Fitting a nanobody to ubiquitin-conjugating enzyme E2 A

How do you cover a surface where acidic side chains, which like water, lie beside aromatic rings, which prefer burial? That is the problem this site on ubiquitin-conjugating enzyme E2 A poses for a nanobody. All structures and binding effects here are computed rather than measured, and they may be mistaken.

Our target: MSTPARRRLMRDFKRLQEDPPAGVSGAPSENNIMVWNAVIFGPEGTPFEDGTFKLTIEFTEEYPNKPPTVRFVSKMFHPNVYADGSICLDILQNRWSPTYDVSSILTSIQSLLDEPNPNSPANSQAAQLYQENKREYEKRVSAIVEQSWRDC

Our starting nanobody: EVQLVESGGGLVQPGGSLRLSCAASGFTSSYRGTSWVRQAPGKGLEWIGRIFSSGRTKYNPSLKSLVTISRDNSKNTLYLQMNSLRAEDTATYYCARKDIIDFFARLIWGQGTTVTVSS

Predicted complex (target, then binder):
Amino acid sequence: MSTPARRRLMRDFKRLQEDPPAGVSGAPSENNIMVWNAVIFGPEGTPFEDGTFKLTIEFTEEYPNKPPTVRFVSKMFHPNVYADGSICLDILQNRWSPTYDVSSILTSIQSLLDEPNPNSPANSQAAQLYQENKREYEKRVSAIVEQSWRDC
Amino acid sequence: EVQLVESGGGLVQPGGSLRLSCAASGFTSSYRGTSWVRQAPGKGLEWIGRIFSSGRTKYNPSLKSLVTISRDNSKNTLYLQMNSLRAEDTATYYCARKDIIDFFARLIWGQGTTVTVSS
Repeated sequence: MSTPARRRLMRDFKRLQEDPPAGVSGAPSENNIMVWNAVIFGPEGTPFEDGTFKLTIEFTEEYPNKPPTVRFVSKMFHPNVYADGSICLDILQNRWSPTYDVSSILTSIQSLLDEPNPNSPANSQAAQLYQENKREYEKRVSAIVEQSWRDC
Repeated sequence: EVQLVESGGGLVQPGGSLRLSCAASGFTSSYRGTSWVRQAPGKGLEWIGRIFSSGRTKYNPSLKSLVTISRDNSKNTLYLQMNSLRAEDTATYYCARKDIIDFFARLIWGQGTTVTVSS
């Protein structure tokens, strides 16, 4: 009935309720504790500022021994985010630790928005603009920030 | 309970100035981005401008010369300064702000404050 993964996810949710991190949130989907919906506000003072970005998080029964799969649902323009919304971030891959929880995952992704990793280019156009034409990079980011405020 | 309350509306003569306030309470996140929007009688909503969490501003180009948005974080209040008012600026003025409420991002509106520009 209740598995170790499901019990850990209940603890992660309780931590989010009791100690909510600034500018991020997440909760299980209505019908499945193994699939969560999450929101990240773009960090203050960055090109992503005030963006309201939706994500999904998919867990397996191997959680927390293996990382979940995290994907942006909102349209994104970032060097480390693939076109399908998946994220190139080391803590979700080879630097995963069972001590990380949903709160730490979401805060790490929020930090990634302002600190792109040049060694993991998932979006070559965004990576190129980030390095070579910051004005155009920021224009493209501003467009997706505005799109995040509406369902277009 | 999260709340936005606009104030400072009233009757003003053409060419006059008015400063509106938007007081925020109950918000628990660090997100502070807030927009001003107005609705003239019988018209749709018109975006005036936004102050971002950082304090930078962005305005509707057609209104940019007439309005200024500022903020006092110590009072959790933002302001809309309007100058050289015209009859067409008669409207109800709202502020709107997103926050995370019960694990969802929600847009919170105030009740509005009415400005009437008339001789």

Numbering runs sequentially along each chain, with no antibody scheme. Each step is compared with the reference, the best design so far, beginning with this one.

1. We begin in CDR3 with F103I, and predicted affinity falls. The binder's Phe103 rests against target Phe13, Gln17 and Ala27. Isoleucine is hydrophobic too, but probably cannot cover that patch as a flat ring does. The variant has no reliable modelled pose, so this is an inference.

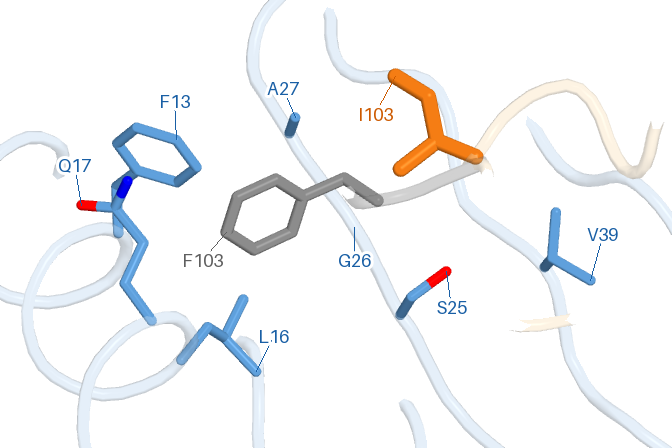
F103I near target Phe13, Gln17 and Ala27, with the old side chain gray, the new one orange and target residues blue. In every panel, a dashed line is a polar contact in that particular model; the text goes by what most predictions agree on, which may be fewer bonds.

2. Next come R50H and S53Y in CDR2, and the pair scores below the reference. Binder Arg50 forms a salt bridge with target Asp50 and leans on Trp149, while binder Ser53 hydrogen-bonds to target Glu49 and Asp50. The new contacts are uncertain. Lost charge, added bulk or both could be responsible.

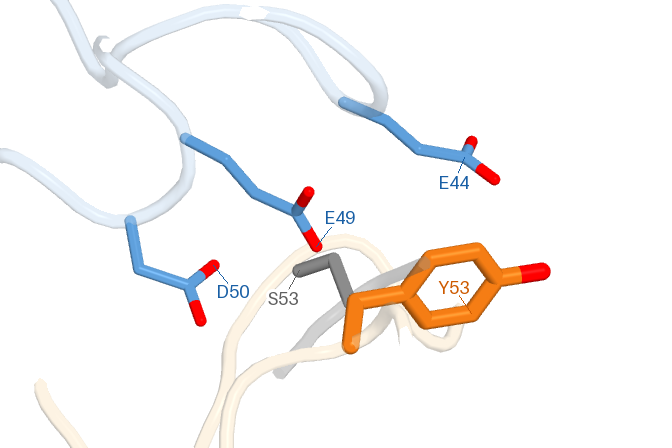
S53Y beside target Glu44, Glu49 and Asp50.

3. With F103D, predicted affinity falls steeply. The variant cannot be placed with confidence, but it offers a carboxylate where a ring meets target Phe13 and Ala27. Burying a charge there would be costly, which may be why aspartate fares worse than isoleucine.

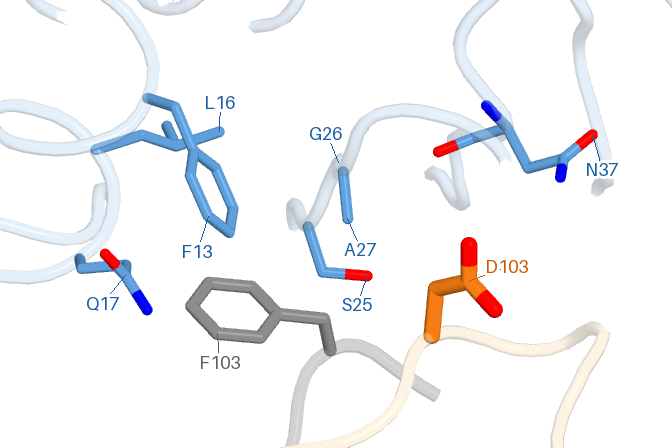
F103D with target Phe13, Gln17 and Ala27.

4. The CDR2 mutation S54H scores below the reference. Binder Ser54 hydrogen-bonds to target Glu49 through both backbone and side chain. Where histidine would sit is unclear, though a ring seems unlikely to reproduce the geometry of a small hydroxyl.

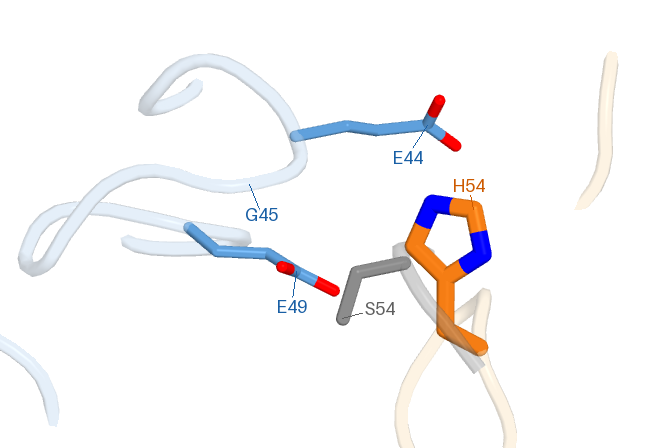
S54H near target Glu44, Gly45 and Glu49.

5. Now take R32Y in CDR1 with R50Y in CDR2: predicted affinity drops sharply. In the reference, these arginines pair with target Glu44 and Asp50, respectively. Tyrosines cannot form those salt bridges, but with a double mutation and no trustworthy pose, we cannot divide the blame.

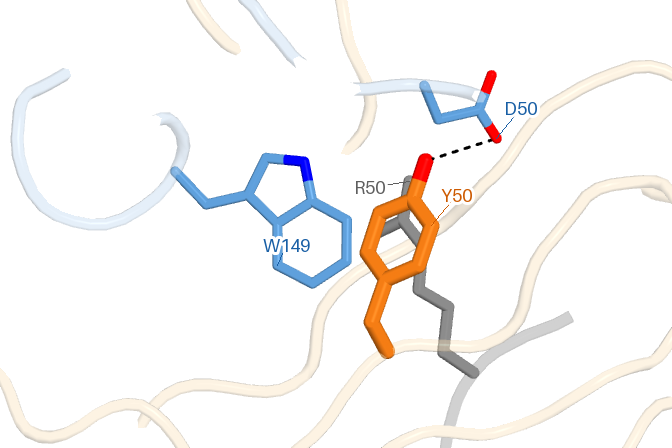
R50Y beside target Asp50 and Trp149.

6. Combining Y31R in CDR1 with L107Y in CDR3 raises predicted affinity, and this becomes the reference. Binder position 31 trades packing against target Phe41 and Asp50 for a salt bridge to Glu44, and binder Arg32 settles against that phenylalanine. Leu107 has no lasting target contact, whereas Tyr107 lies against target Trp149 and hydrogen-bonds to its backbone. Either mutation might account for the gain.

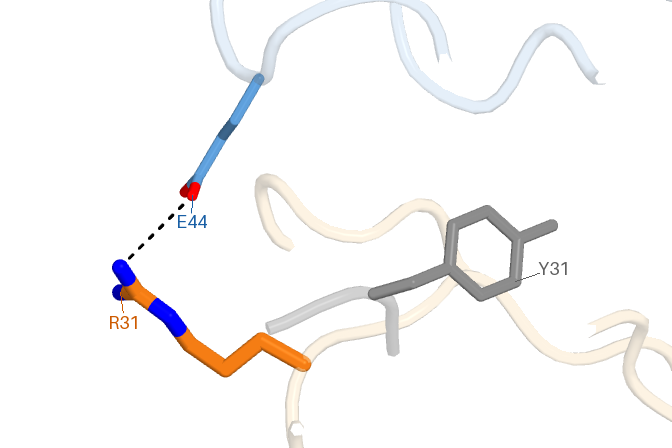
Y31R near target Glu44, with the old binder laid onto the new pose.

7. In CDR2, F52N and S53R together score far below the reference. Binder Phe52 spans target Glu49, Asp50 and Trp149, and binder Ser53 hydrogen-bonds to that aspartate. No dependable pose emerges for the variant. An arginine near acids looks attractive, but presumably cannot make up for losing the ring, the serine's close fit or both.

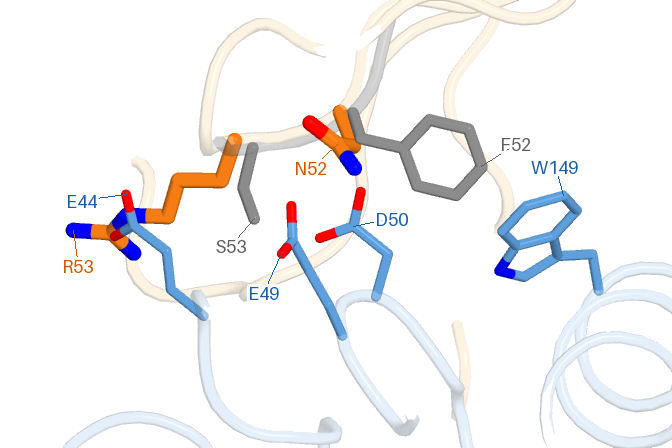
F52N and S53R near target Glu49, Asp50 and Trp149, with the variant laid onto the earlier design's pose.

8. With D99E and F104S in CDR3, predicted affinity rises, and we carry both forward. Binder Asp99 grazes target Phe41, while Glu99 keeps no regular contact. Binder Phe104 has no steady partner, and Ser104 only brushes target Val39. Binder Arg50 even loses its salt bridge to target Asp50, so the contacts do not explain this gain.

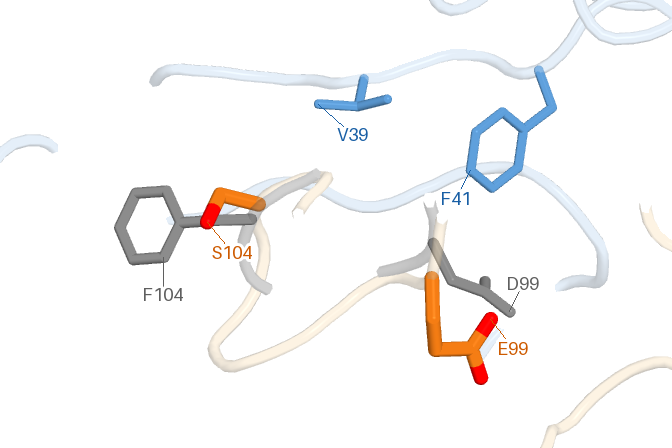
D99E and F104S with target Val39 and Phe41.

9. A105P, also in CDR3, scores level with the reference, so alanine stays. Binder Ala105 touches target Phe41, whereas proline reaches Val39, Thr52, Lys54 and Cys152 on the target. Meanwhile, binder Tyr107 loses its hydrogen bond to the backbone of target Trp149. The gain and the loss may simply cancel.

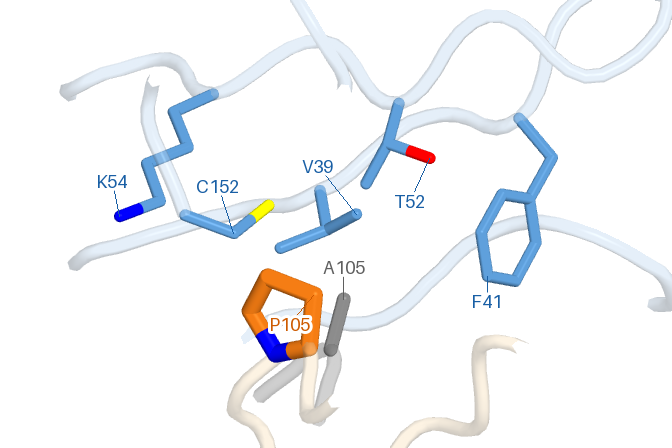
A105P among target Val39, Phe41, Thr52, Lys54 and Cys152.

10. R31Y scores above the reference and takes its place. Binder position 31 gives up its salt bridge to target Glu44 and again lies against Phe41 and Asp50. Binder Arg32 and Arg50 recover their salt bridges to target Glu44 and Asp50. This suggests that L107Y supplies the gain in step 6, although CDR3 has changed in between.

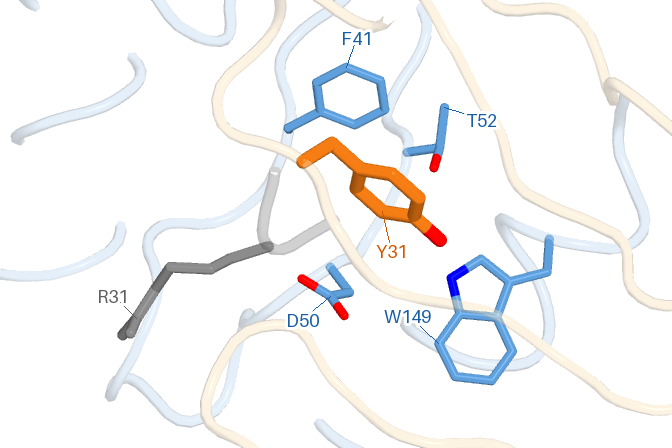
R31Y near target Phe41 and Asp50, with the old binder laid onto the new pose.

11. R32Y on its own brings a large fall in predicted affinity. Binder Arg32 pairs with target Glu44 in the reference, and the tyrosine variant has no clear placement. Arginine's charge, its flexible reach or both appear to matter.

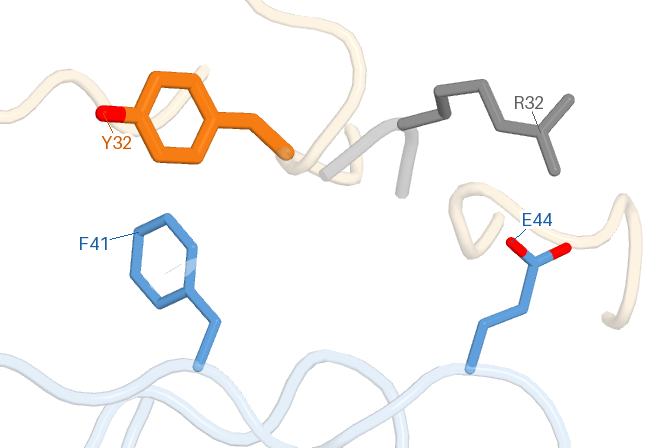
R32Y beside target Phe41 and Glu44.

12. Back in CDR2, S54L scores far below the reference. Binder Ser54 sits against target Glu44 and hydrogen-bonds to Glu49. Leucine's contacts are unresolved, but it is larger and has no hydroxyl. Read alongside histidine, it suggests that this spot suits a small polar residue.

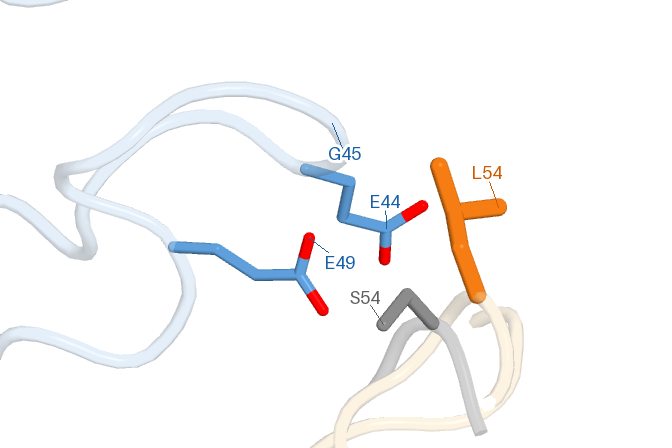
S54L with target Glu44, Gly45 and Glu49.

13. Predicted affinity rises with K98L in CDR3, giving a new reference. Binder Lys98 contacts target Thr52 and Cys152; leucine keeps those and adds Trp149, plausibly filling the space without burying a charge. CDR1 adjusts as well. Its Gly33 gains a backbone hydrogen bond to target Asp50, its Tyr31 leaves target Phe41 and Asp50, and its Arg32 exchanges the Glu44 salt bridge for contact with Phe41.

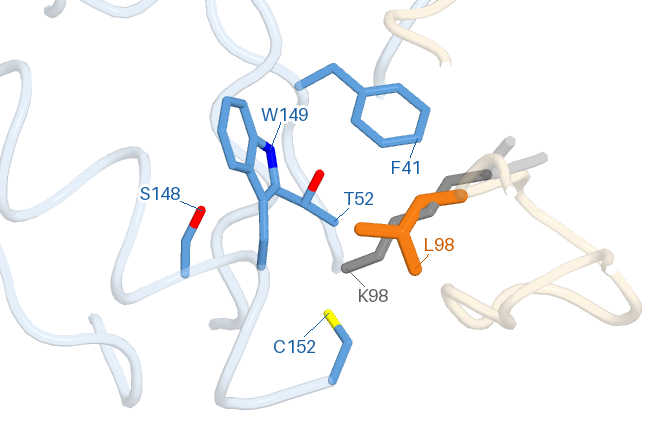
K98L among target Thr52, Trp149 and Cys152.

14. With R32Q, predicted affinity falls a long way. Binder Arg32 lies against target Phe41, but glutamine finds no stable partner. Although binder Tyr31 and Ser54 regain some packing, the Gly33 hydrogen bond goes, as do binder Arg56's salt bridge to target Glu49 and Leu98's contact with target Trp149. Arg32 has no salt bridge in this reference, so its value may include keeping the loops seated.

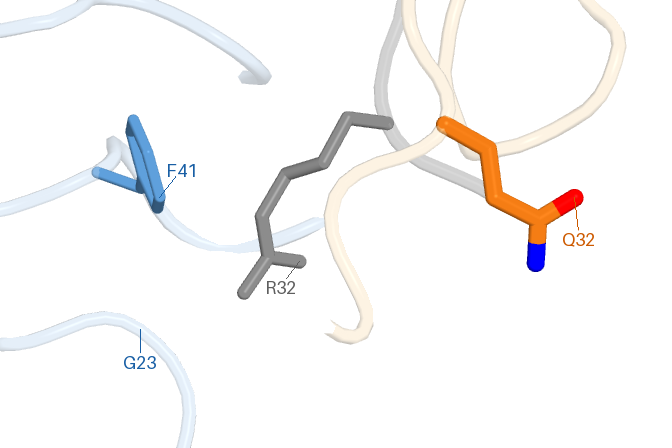
R32Q near target Gly23 and Phe41.

15. F52H in CDR2 scores far below the reference. Binder Phe52 lies across target Glu49, Asp50 and Trp149, and the histidine variant yields no convincing pose. A smaller, more polar ring is apparently a poor substitute.

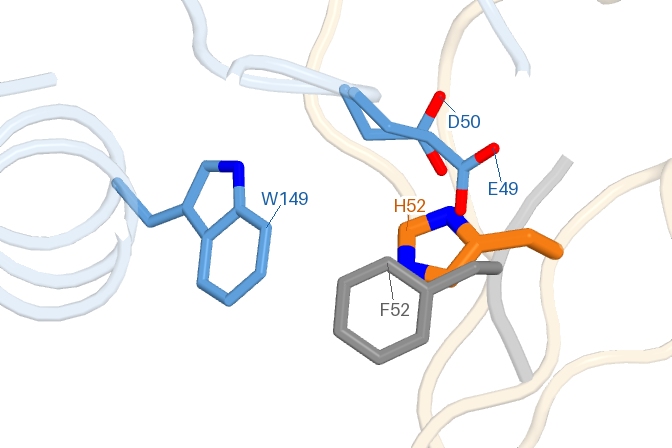
F52H near target Glu49, Asp50 and Trp149, with the variant laid onto the earlier design's pose.

The best design overall is the one from step 13. It carries K98L, D99E, F104S and L107Y, its interface is modelled with confidence, and its predicted affinity is far above that of the start.

Its sequence: EVQLVESGGGLVQPGGSLRLSCAASGFTSSYRGTSWVRQAPGKGLEWIGRIFSSGRTKYNPSLKSLVTISRDNSKNTLYLQMNSLRAEDTATYYCARLEIIDFSARYIWGQGTTVTVSS

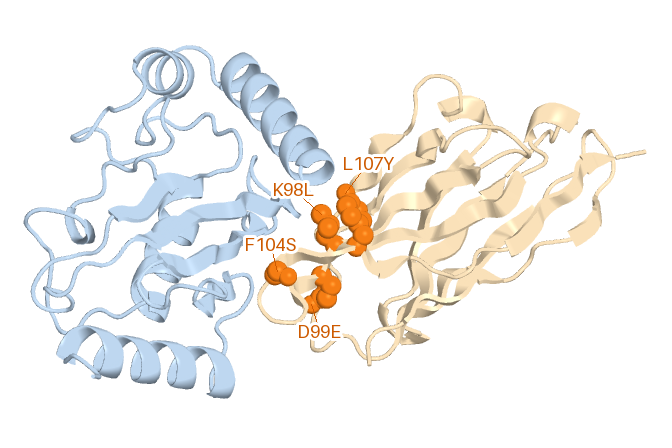
The whole final complex, with the target pale blue, the binder pale orange and the side chains that differ from the start as orange spheres.

So what does this target want? The predictions favor phenylalanine at binder position 103, against target Phe13, Gln17 and Ala27, and at position 52, across target Glu49, Asp50 and Trp149. Around target Trp149 and Cys152 they favor leucine at binder position 98 and probably tyrosine at 107. Binder Ile100 and Ala105 add nonpolar contact with target Phe41 and Val39, respectively.

Near the acids, they favor a small hydrogen-bonding serine at binder position 54, and they strongly favor arginine at 32, whether it meets target Glu44 or Phe41. Binder Arg50 and Ser53 also look worth keeping, though each is changed only in paired mutations. Binder Arg56 and Lys58 form salt bridges to target Glu49 and Glu146 whose importance is untested. On these predictions, avoid bulk at binder position 54, tyrosine or glutamine at 32, and replacing either interface phenylalanine, especially with a polar or charged residue.